# Shaping a Minibinder for Phosphopantetheine Adenylyltransferase

The target, phosphopantetheine adenylyltransferase: MSKIAIFPGSFDPFTKGHEDIVRRSLPLFDKVIIAIGNNAQKNRYFEIDYIIPKIESCFEKTDNVEVKVFKGLTAEFAKESGAQFLIRGLRNTTDFEYENSISQANKYLWKDLETVFMITSPHLAYISSSLIRDIHKYDGDVSGFLPYKI

The starting binder, 79 residues long: MRGQAYIEVVEERAEGDRRRLRIRFRDEEDRVVAEVEAEALPRDIFDEIRRQARKFFSEEEMRKYFRGGIIIRMINRRR

Computed backbone of the complex, before any changes:
């Protein structure tokens, strides 16, 4: 059975930290789906249609990365996609208990779903989408945080 | 696809709030090179995995296993 993993997030924007996690995941799985959550309650800074091709450009040399958009529960999207794994990034260990409790709830909803926790590489740990949005809003240069040009 | 070392953890509820952990360190060929059992409170699980890894690996060796991530599996022990 193919090992399919979902990497969910808002990706507003997708960062070098996110890219690192996806690339480190590729040896573990047959396919990685970068899943953009389309939460109707949030206003995006970068439109999804703008971000999708940027993410796709990062993985042109691979044939096992897909980008998809979903609404609703991550576990239901994983079930629909035939995915057995969720990938979660951790910036530090203080978030592990919370993320593990979410992973256990997701496993209750779909028992074949397992969570893989990836610790952010130390040199990328300061990068967040919110930091990038704050810098970009005031016309700051964010090119060093992104794996593509905007 | 193999080519990455990683950590596999089987987690189950023990007495009270504690968790019983079976921690497996798998190499790039998916072989178990070390395995240990431990207990921890939920908030300490990650630190406990790191502490147990030090029994088997140098700091440099540990980095490759943590770089590959931690797969956590939950066993529900309902009678």
């Amino acid at each position: 059975m193919s090992k399919i993993a979902i990497f969910p997030g808002s990706f507003d924007p997708f960062t070098k930290g996110h890219e690192d996690i996806v690339r480190r995941s590729l040896p573990l799985f047959d396919k990685v789906i970068i899943a953009i959550g389309n939460n109707a309650q949030k206003n995006r800074y970068f439109e999804i249609d703008y971000i999708i091709p940027k993410i796709e450009s990062c993985f042109e040399k691979t044939d096992n990365v897909e980008v998809k958009v979903f609404k609703g529960l991550t576990a239901e999207f994983a079930k629909e996609s035939g995915a057995q794994f969720l990938i979660r990034g951790l910036r530090n260990t203080t978030d592990f208990e919370y993320e593990n409790s979410i992973s256990q709830a997701n496993k209750y909803l779909w028992k074949d779903l397992e969570t893989v926790f990836m610790i952010t590489s130390p040199h990328l740990a300061y990068i967040s989408s919110s930091l990038i949005r704050d810098i970009h809003k005031y016309d700051g240069d964010v090119s060093g945080f992104l794996p593509y040009k905007i | 696809m193999r080519g990455q070392a990683y950590i596999e953890v089987v987690e189950e509820r023990a007495e009270g709030d504690r968790r019983r952990l079976r921690i497996r360190f798998r190499d790039e060929e998916d072989r178990v090179v070390a395995e240990v059992e431990a207990e921890a409170l939920p908030r300490d699980i990650f630190d406990e995995i790191r502490r147990q890894a030090r029994k088997f690996f140098s700091e440099e060796e540990m980095r490759k296993y943590f770089r590959g991530g931690i797969i956590i599996r939950m066993i529900n022990r309902r009678r």

The site lay along the target's strand from E114 to I119 and the loop after it. A helical stretch from T93 to Q104 bordered it, as did a patch around R24, P27 and L28.

Every complex described here was modeled, and every binding outcome is a prediction rather than a measurement. Each candidate was made from the running best, initially the starting binder, and compared with it.

## 1. R2K

The first replacement exchanged arginine for lysine in the binder's N-terminal loop. The starting binder had no reliable placement on the target, so R2 had no identifiable partners.

The predicted result of R2K was that binding held steady. The complex remained undefined, as might be expected from trading one flexible cation for another, and the starting binder stayed the running best.

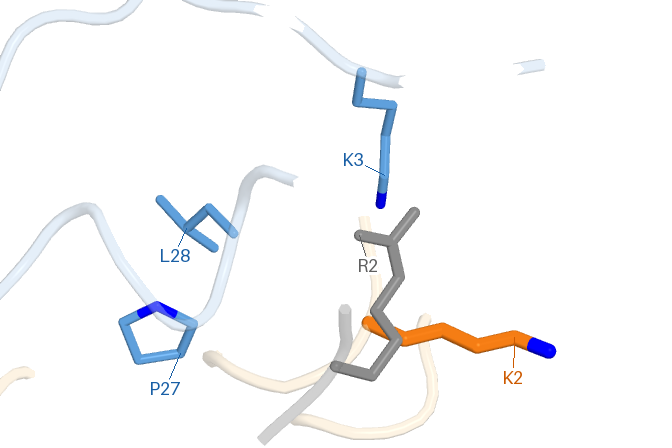
R2K near the target's K3, P27 and L28, with the old side chain in gray, the new one in orange and target residues in blue. Each close-up shows one of several predicted models, with close polar atoms joined by dashes; the discussion ignores those that don't recur across predictions.

## 2. I70R

I70R put a long, charged side chain in place of a hydrophobic one in a binder loop. No contacts could yet be assigned to I70.

Relative to the running best, I70R made the predicted interaction weaker. Neither design had a dependable position on the target, so contacts could not explain the loss. I70 was retained.

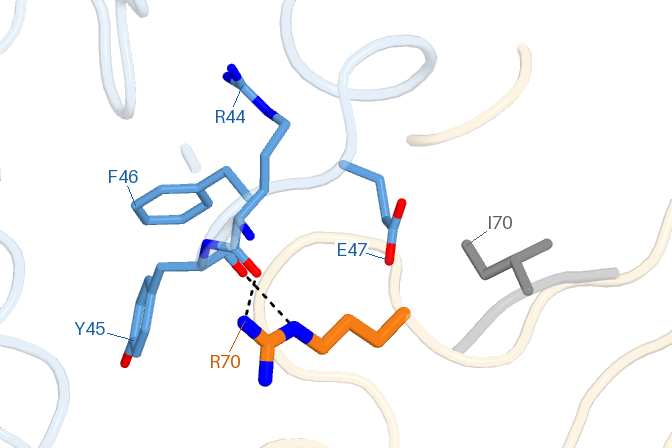
I70R with the target's R44, Y45, F46 and E47, the old binder superimposed on the new pose.

## 3. N76Y

N76, in the binder's fourth strand, likewise had no assignable partners. N76Y exchanged its small amide for a phenol ring.

As for N76Y, the binder was predicted to bind better, and a well-defined complex appeared. Y76 hydrogen-bonded to the target's N100 and S103 and packed against both, as well as Q104 and K107. Tyrosine offers a broad face together with a hydroxyl group, a combination that probably suited this polar helical surface. The candidate became the running best.

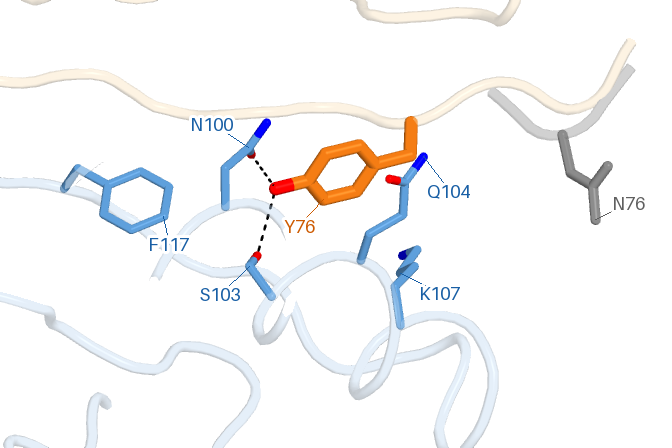
N76Y with the target's N100, S103, Q104, K107 and F117, the old binder superimposed on the new pose.

## 4. Q4A

Q4, in the binder's N-terminal loop, rested against the target's L28. Q4A cut its side chain back to a methyl group.

With Q4A in place, predicted binding fell, and the binder's placement became uncertain again. Reduced packing on L28 may have mattered in this particular sequence, though no new contacts could be read to confirm it. The replacement was set aside.

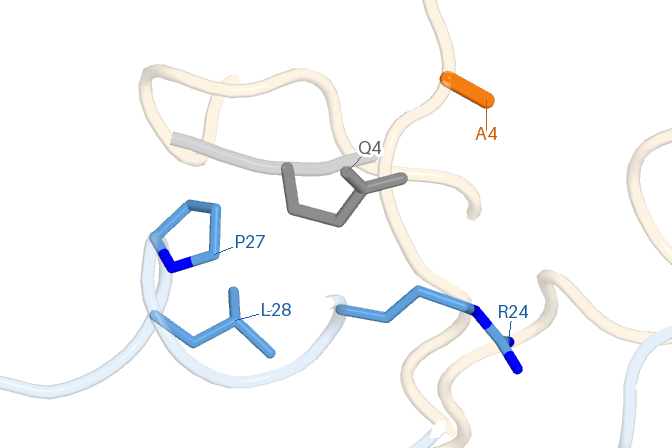
Q4A with the target's R24, P27 and L28, the variant superimposed on the earlier design's pose.

## 5. M74S

M74S shortened a side chain in the binder's fourth strand. M74 packed against the target's F96 and F117, while its backbone hydrogen-bonded to that of the target's T115.

Where M74S was made, the computed affinity slipped, and no dependable complex was obtained. Methionine's flexible, nonpolar chain fits well against aromatic rings, and serine was probably too short and polar to cover them. M74 stayed.

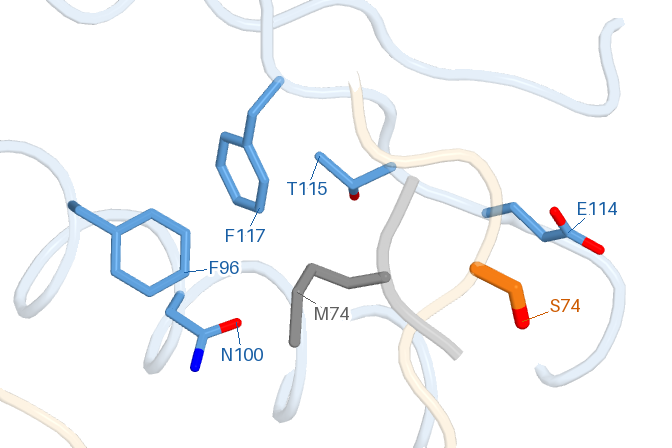
M74S with the target's F96, N100, E114, T115 and F117, the variant superimposed on the earlier design's pose.

## 6. Y76R

Y76R returned to the fourth-strand tyrosine, which hydrogen-bonded to the target's N100 and S103 and also lay against Q104 and K107.

Against the running best, the Y76R variant lost heavily on predicted affinity, and its position on the target was unresolved. Arginine and the original asparagine can both form hydrogen bonds, so that ability alone seemed insufficient. The aromatic ring was the likelier requirement, and a positive charge near the target's K107 may have added a penalty. Y76 was kept.

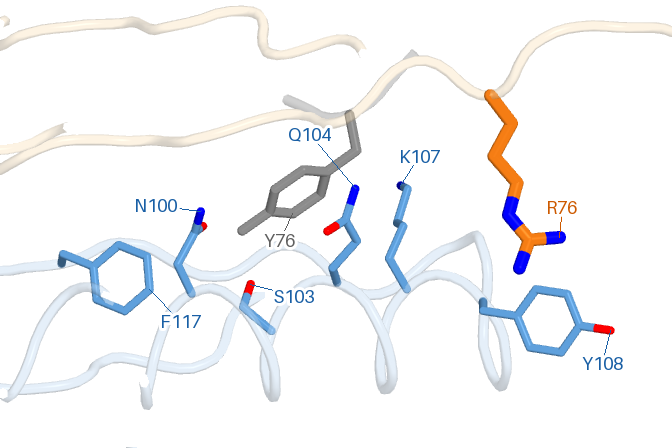
Y76R with the target's N100, S103, Q104, K107, Y108 and F117, the variant superimposed on the earlier design's pose.

## 7. R73P

R73, also in the binder's fourth strand, formed a salt bridge with the target's E114 and packed against V116. It was replaced by proline.

The predicted result of R73P was that binding deteriorated sharply, leaving no credible binding mode. Proline removed the charge, but it also lacks a backbone NH and fits poorly within a sheet. The lost salt bridge, a distorted strand or both could have been responsible. R73 remained.

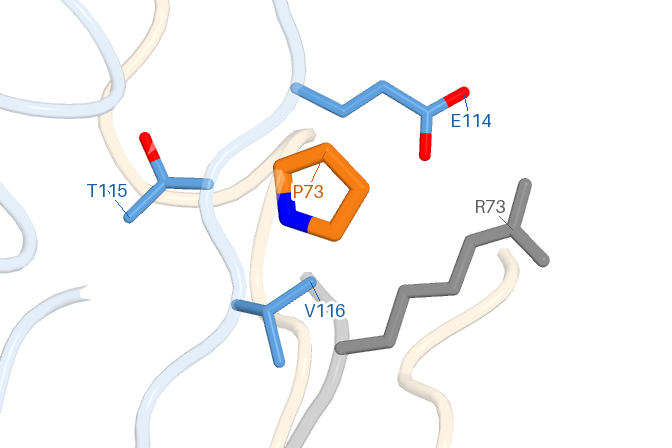
R73P with the target's E114, T115 and V116, the variant superimposed on the earlier design's pose.

## 8. R2K

R2K was tried again, now in a binder carrying Y76. In its N-terminal loop, R2 only grazed the target's P27 and L28.

Relative to the running best, R2K made the predicted interaction stronger. K2 brushed the same residues and also the target's K3, contacts too faint to explain the gain. Since the replacement had been neutral in candidate 1, its benefit apparently depended on an already settled complex. It was carried forward.

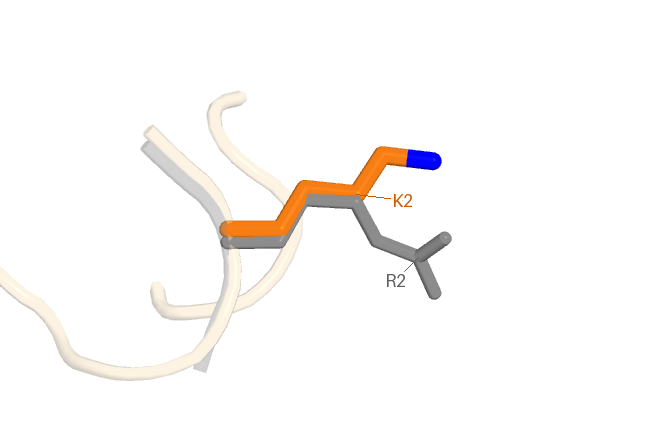
R2K, with no target residue close enough to be drawn.

## 9. I70L

I70L exchanged isoleucine for its isomer in the loop leading into the binder's fourth strand. I70 packed against the target's I119, and their backbones were hydrogen-bonded.

As for I70L, the binder was predicted to bind far worse and could no longer be placed reliably. Leucine preserves size and hydrophobicity while moving the branch point, so the known contacts offered little explanation for so large a loss. The running best kept I70.

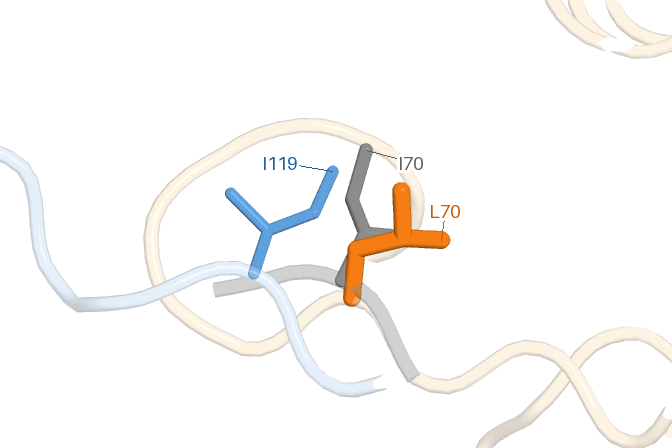
I70L beside the target's I119.

## 10. E35S

E35, in the binder's third strand, made no persistent contact with the target. E35S removed its negative charge and shortened it.

With E35S in place, predicted binding stayed level. S35 had no regular partner either, suggesting that this position contributed little to recognition. The replacement was not adopted.

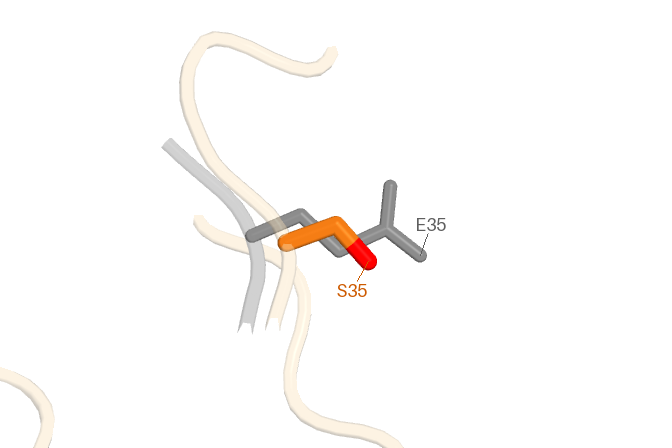
E35S, with no target residue close enough to be drawn.

## 11. G68L

G68, in a binder loop, made only glancing contact with the target's S121 and P122. G68L gave it a bulky, nonpolar side chain.

Where G68L was made, the modeled affinity slipped. L68 packed against P122, but elsewhere the binder's M1 lost its packing on the target's F85. Glycine permits backbone angles that leucine disfavors, so the new contact may have come at the price of loop strain or a shifted fit. G68 was retained.

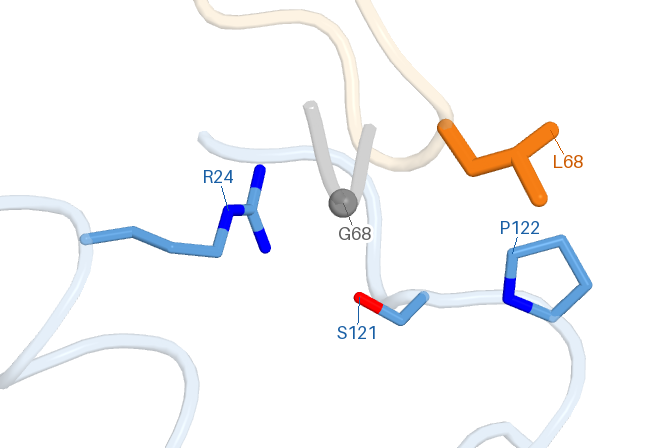
G68L with the target's R24, S121 and P122.

## 12. E11V

E11, in the binder's first strand, hydrogen-bonded to the target's N100. E11V substituted a short, nonpolar side chain.

Against the running best, the E11V variant lost by a wide margin on predicted affinity, and the complex became ill-defined. Valine suits strands but cannot accept a hydrogen bond through its side chain. Losing the link to N100, also a partner of the binder's Y76, was the probable cause. E11 stayed.

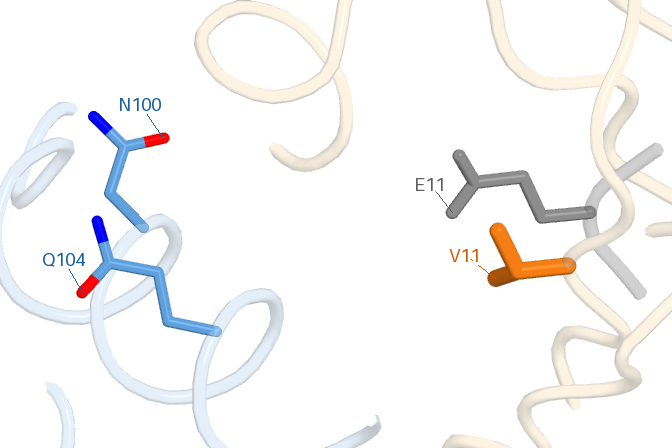
E11V with the target's N100 and Q104.

## 13. F46L

F46, in the binder's first helix, packed against the target's T93, F96 and I119. F46L replaced its aromatic ring with a smaller aliphatic group.

The predicted result of F46L was that binding improved. L46 touched the same residues, so the gain did not come from new partners. Leucine may have fitted the space more comfortably while still covering its nonpolar surface, and it is also a good helix former. This candidate became the running best.

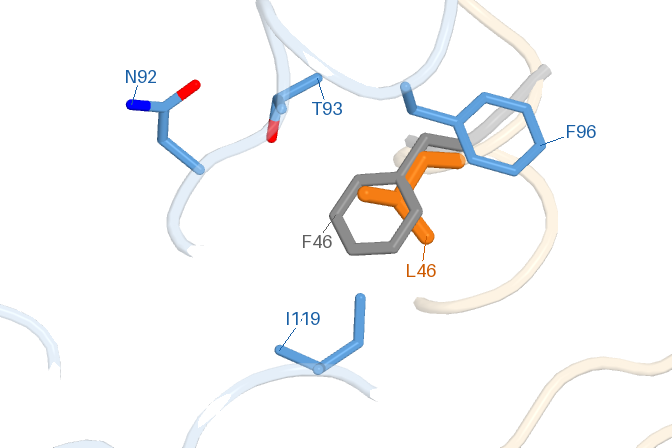
F46L with the target's N92, T93, F96 and I119.

## 14. Q4A+E59P+I70L

Three replacements were made together. The binder's loop residue Q4 packed against the target's L28, while E59, in its second helix, had no lasting target contact. Its loop residue I70 packed against the target's I119 and shared a backbone hydrogen bond with it.

Relative to the running best, Q4A+E59P+I70L made the predicted interaction stronger. A4 still packed on L28, L70 kept both interactions with I119, and P59 had no steady partner. The binder's M1 gained packing against the target's V116.

Q4A and I70L had each been unfavorable alone, but in earlier sequences that lacked L46. That changed background, the proline or the combination could have accounted for the reversal, and no single replacement could be credited. All three were carried forward.

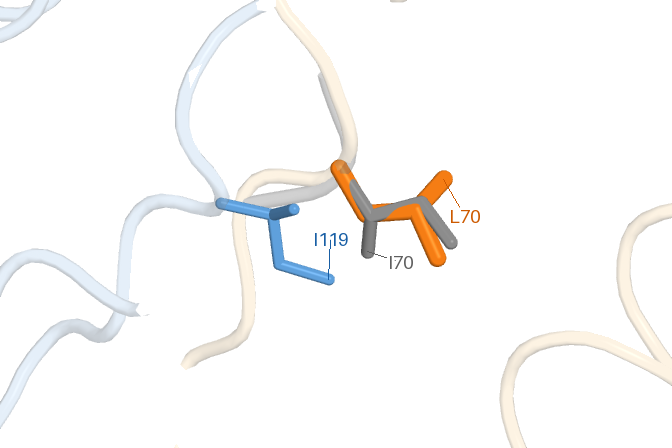
I70L, one of the three replacements, beside the target's I119.

## 15. L46T+R67V+L70R

This candidate altered the binder's first helix and the loop before its fourth strand. L46 packed against the target's T93 and F96, R67 skimmed the target's S121, and L70 held the target's I119 through packing and a backbone hydrogen bond.

As for L46T+R67V+L70R, the binder was predicted to bind much worse, with no trustworthy placement. Two hydrophobic contact residues had become polar or charged, which plausibly undermined their packing. Arginine at position 70 had also fared poorly in candidate 2, but the individual effects could not be separated here. None was kept.

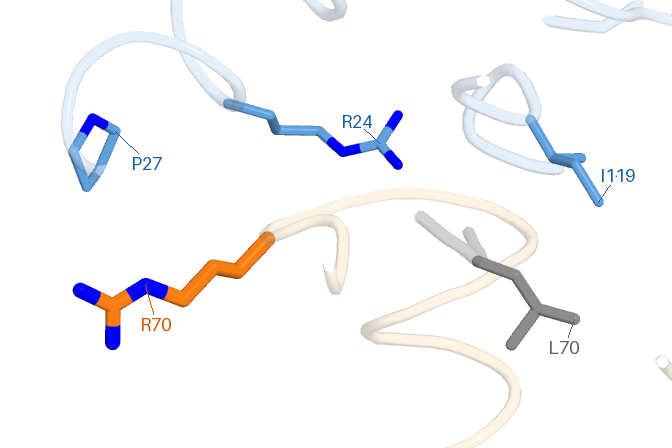
L70R, one of the three replacements, with the target's R24, P27 and I119, the variant superimposed on the earlier design's pose.

## 16. R43L

R43, in the binder's first helix, lay in only light contact with the target's E97. R43L made this position nonpolar.

With R43L in place, predicted binding fell. L43 packed against E97 and the binder's I72 gained packing on the target's I119, but the binder's P42 lost its contact with E97. Although R43 had formed no salt bridge, its charge may have complemented the glutamate better than a hydrocarbon could. R43 was retained.

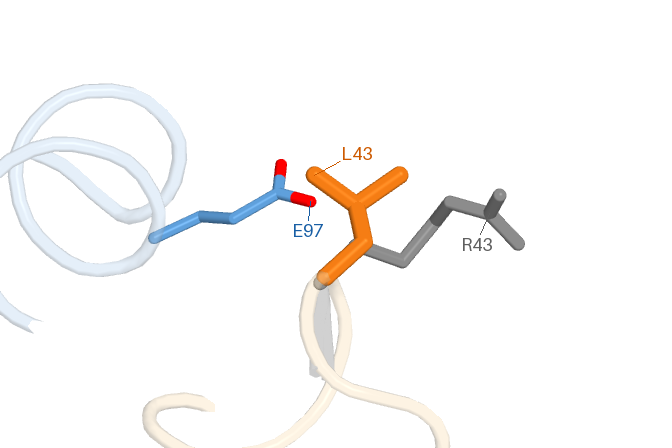
R43L beside the target's E97.

## The resulting design and what the target favored

The best design overall was candidate 14, which differed from the start by R2K+Q4A+F46L+E59P+I70L+N76Y. It was predicted to bind far better than the starting binder, through a well-defined interface.

Its sequence: MKGAAYIEVVEERAEGDRRRLRIRFRDEEDRVVAEVEAEALPRDILDEIRRQARKFFSPEEMRKYFRGGLIIRMIYRRR

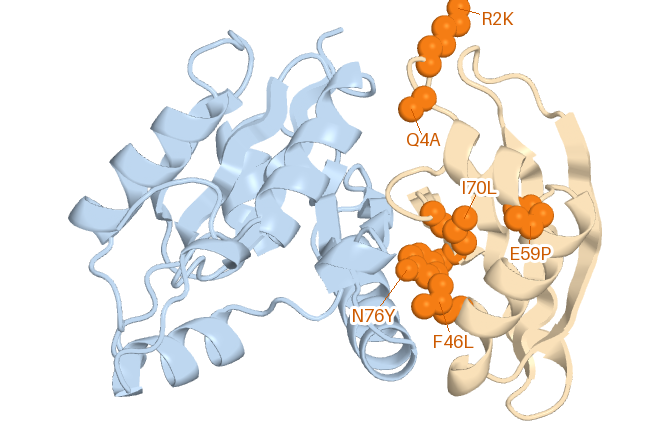
The whole final complex, with the target in pale blue, the binder in pale orange and side chains that differ from the start as orange spheres.

The predictions favored an interface built on strand pairing, with the backbones of the binder's L70 and I72 bonded to the target's I119 and F117. Nonpolar side chains surrounded this pairing: the binder's L70 on the target's I119, I71 on L28 and M118, and M74 on F117. From the binder's first helix, I45 and L46 covered the target's F96, and leucine was preferred to phenylalanine at position 46. At the N-terminus, the binder's M1 lay against the target's L28, F29, F85 and V116, with A4 also on L28.

At the polar margins, the models favored tyrosine at binder position 76 against the target's N100, S103 and Q104. They also favored glutamate at position 11 to hydrogen-bond with N100, and arginine at position 73 to pair with the target's E114.

The predictions argued against proline at binder position 73, arginine at 70 or 76, a small polar residue at 74 and valine at 11. Leucine at 43 or 68 added local packing yet lowered predicted binding, so an extra contact was no assurance of a gain. At positions 2, 4 and 70, the same replacement fared differently in different sequences, and the preferences there held only in the context of the rest of the binder.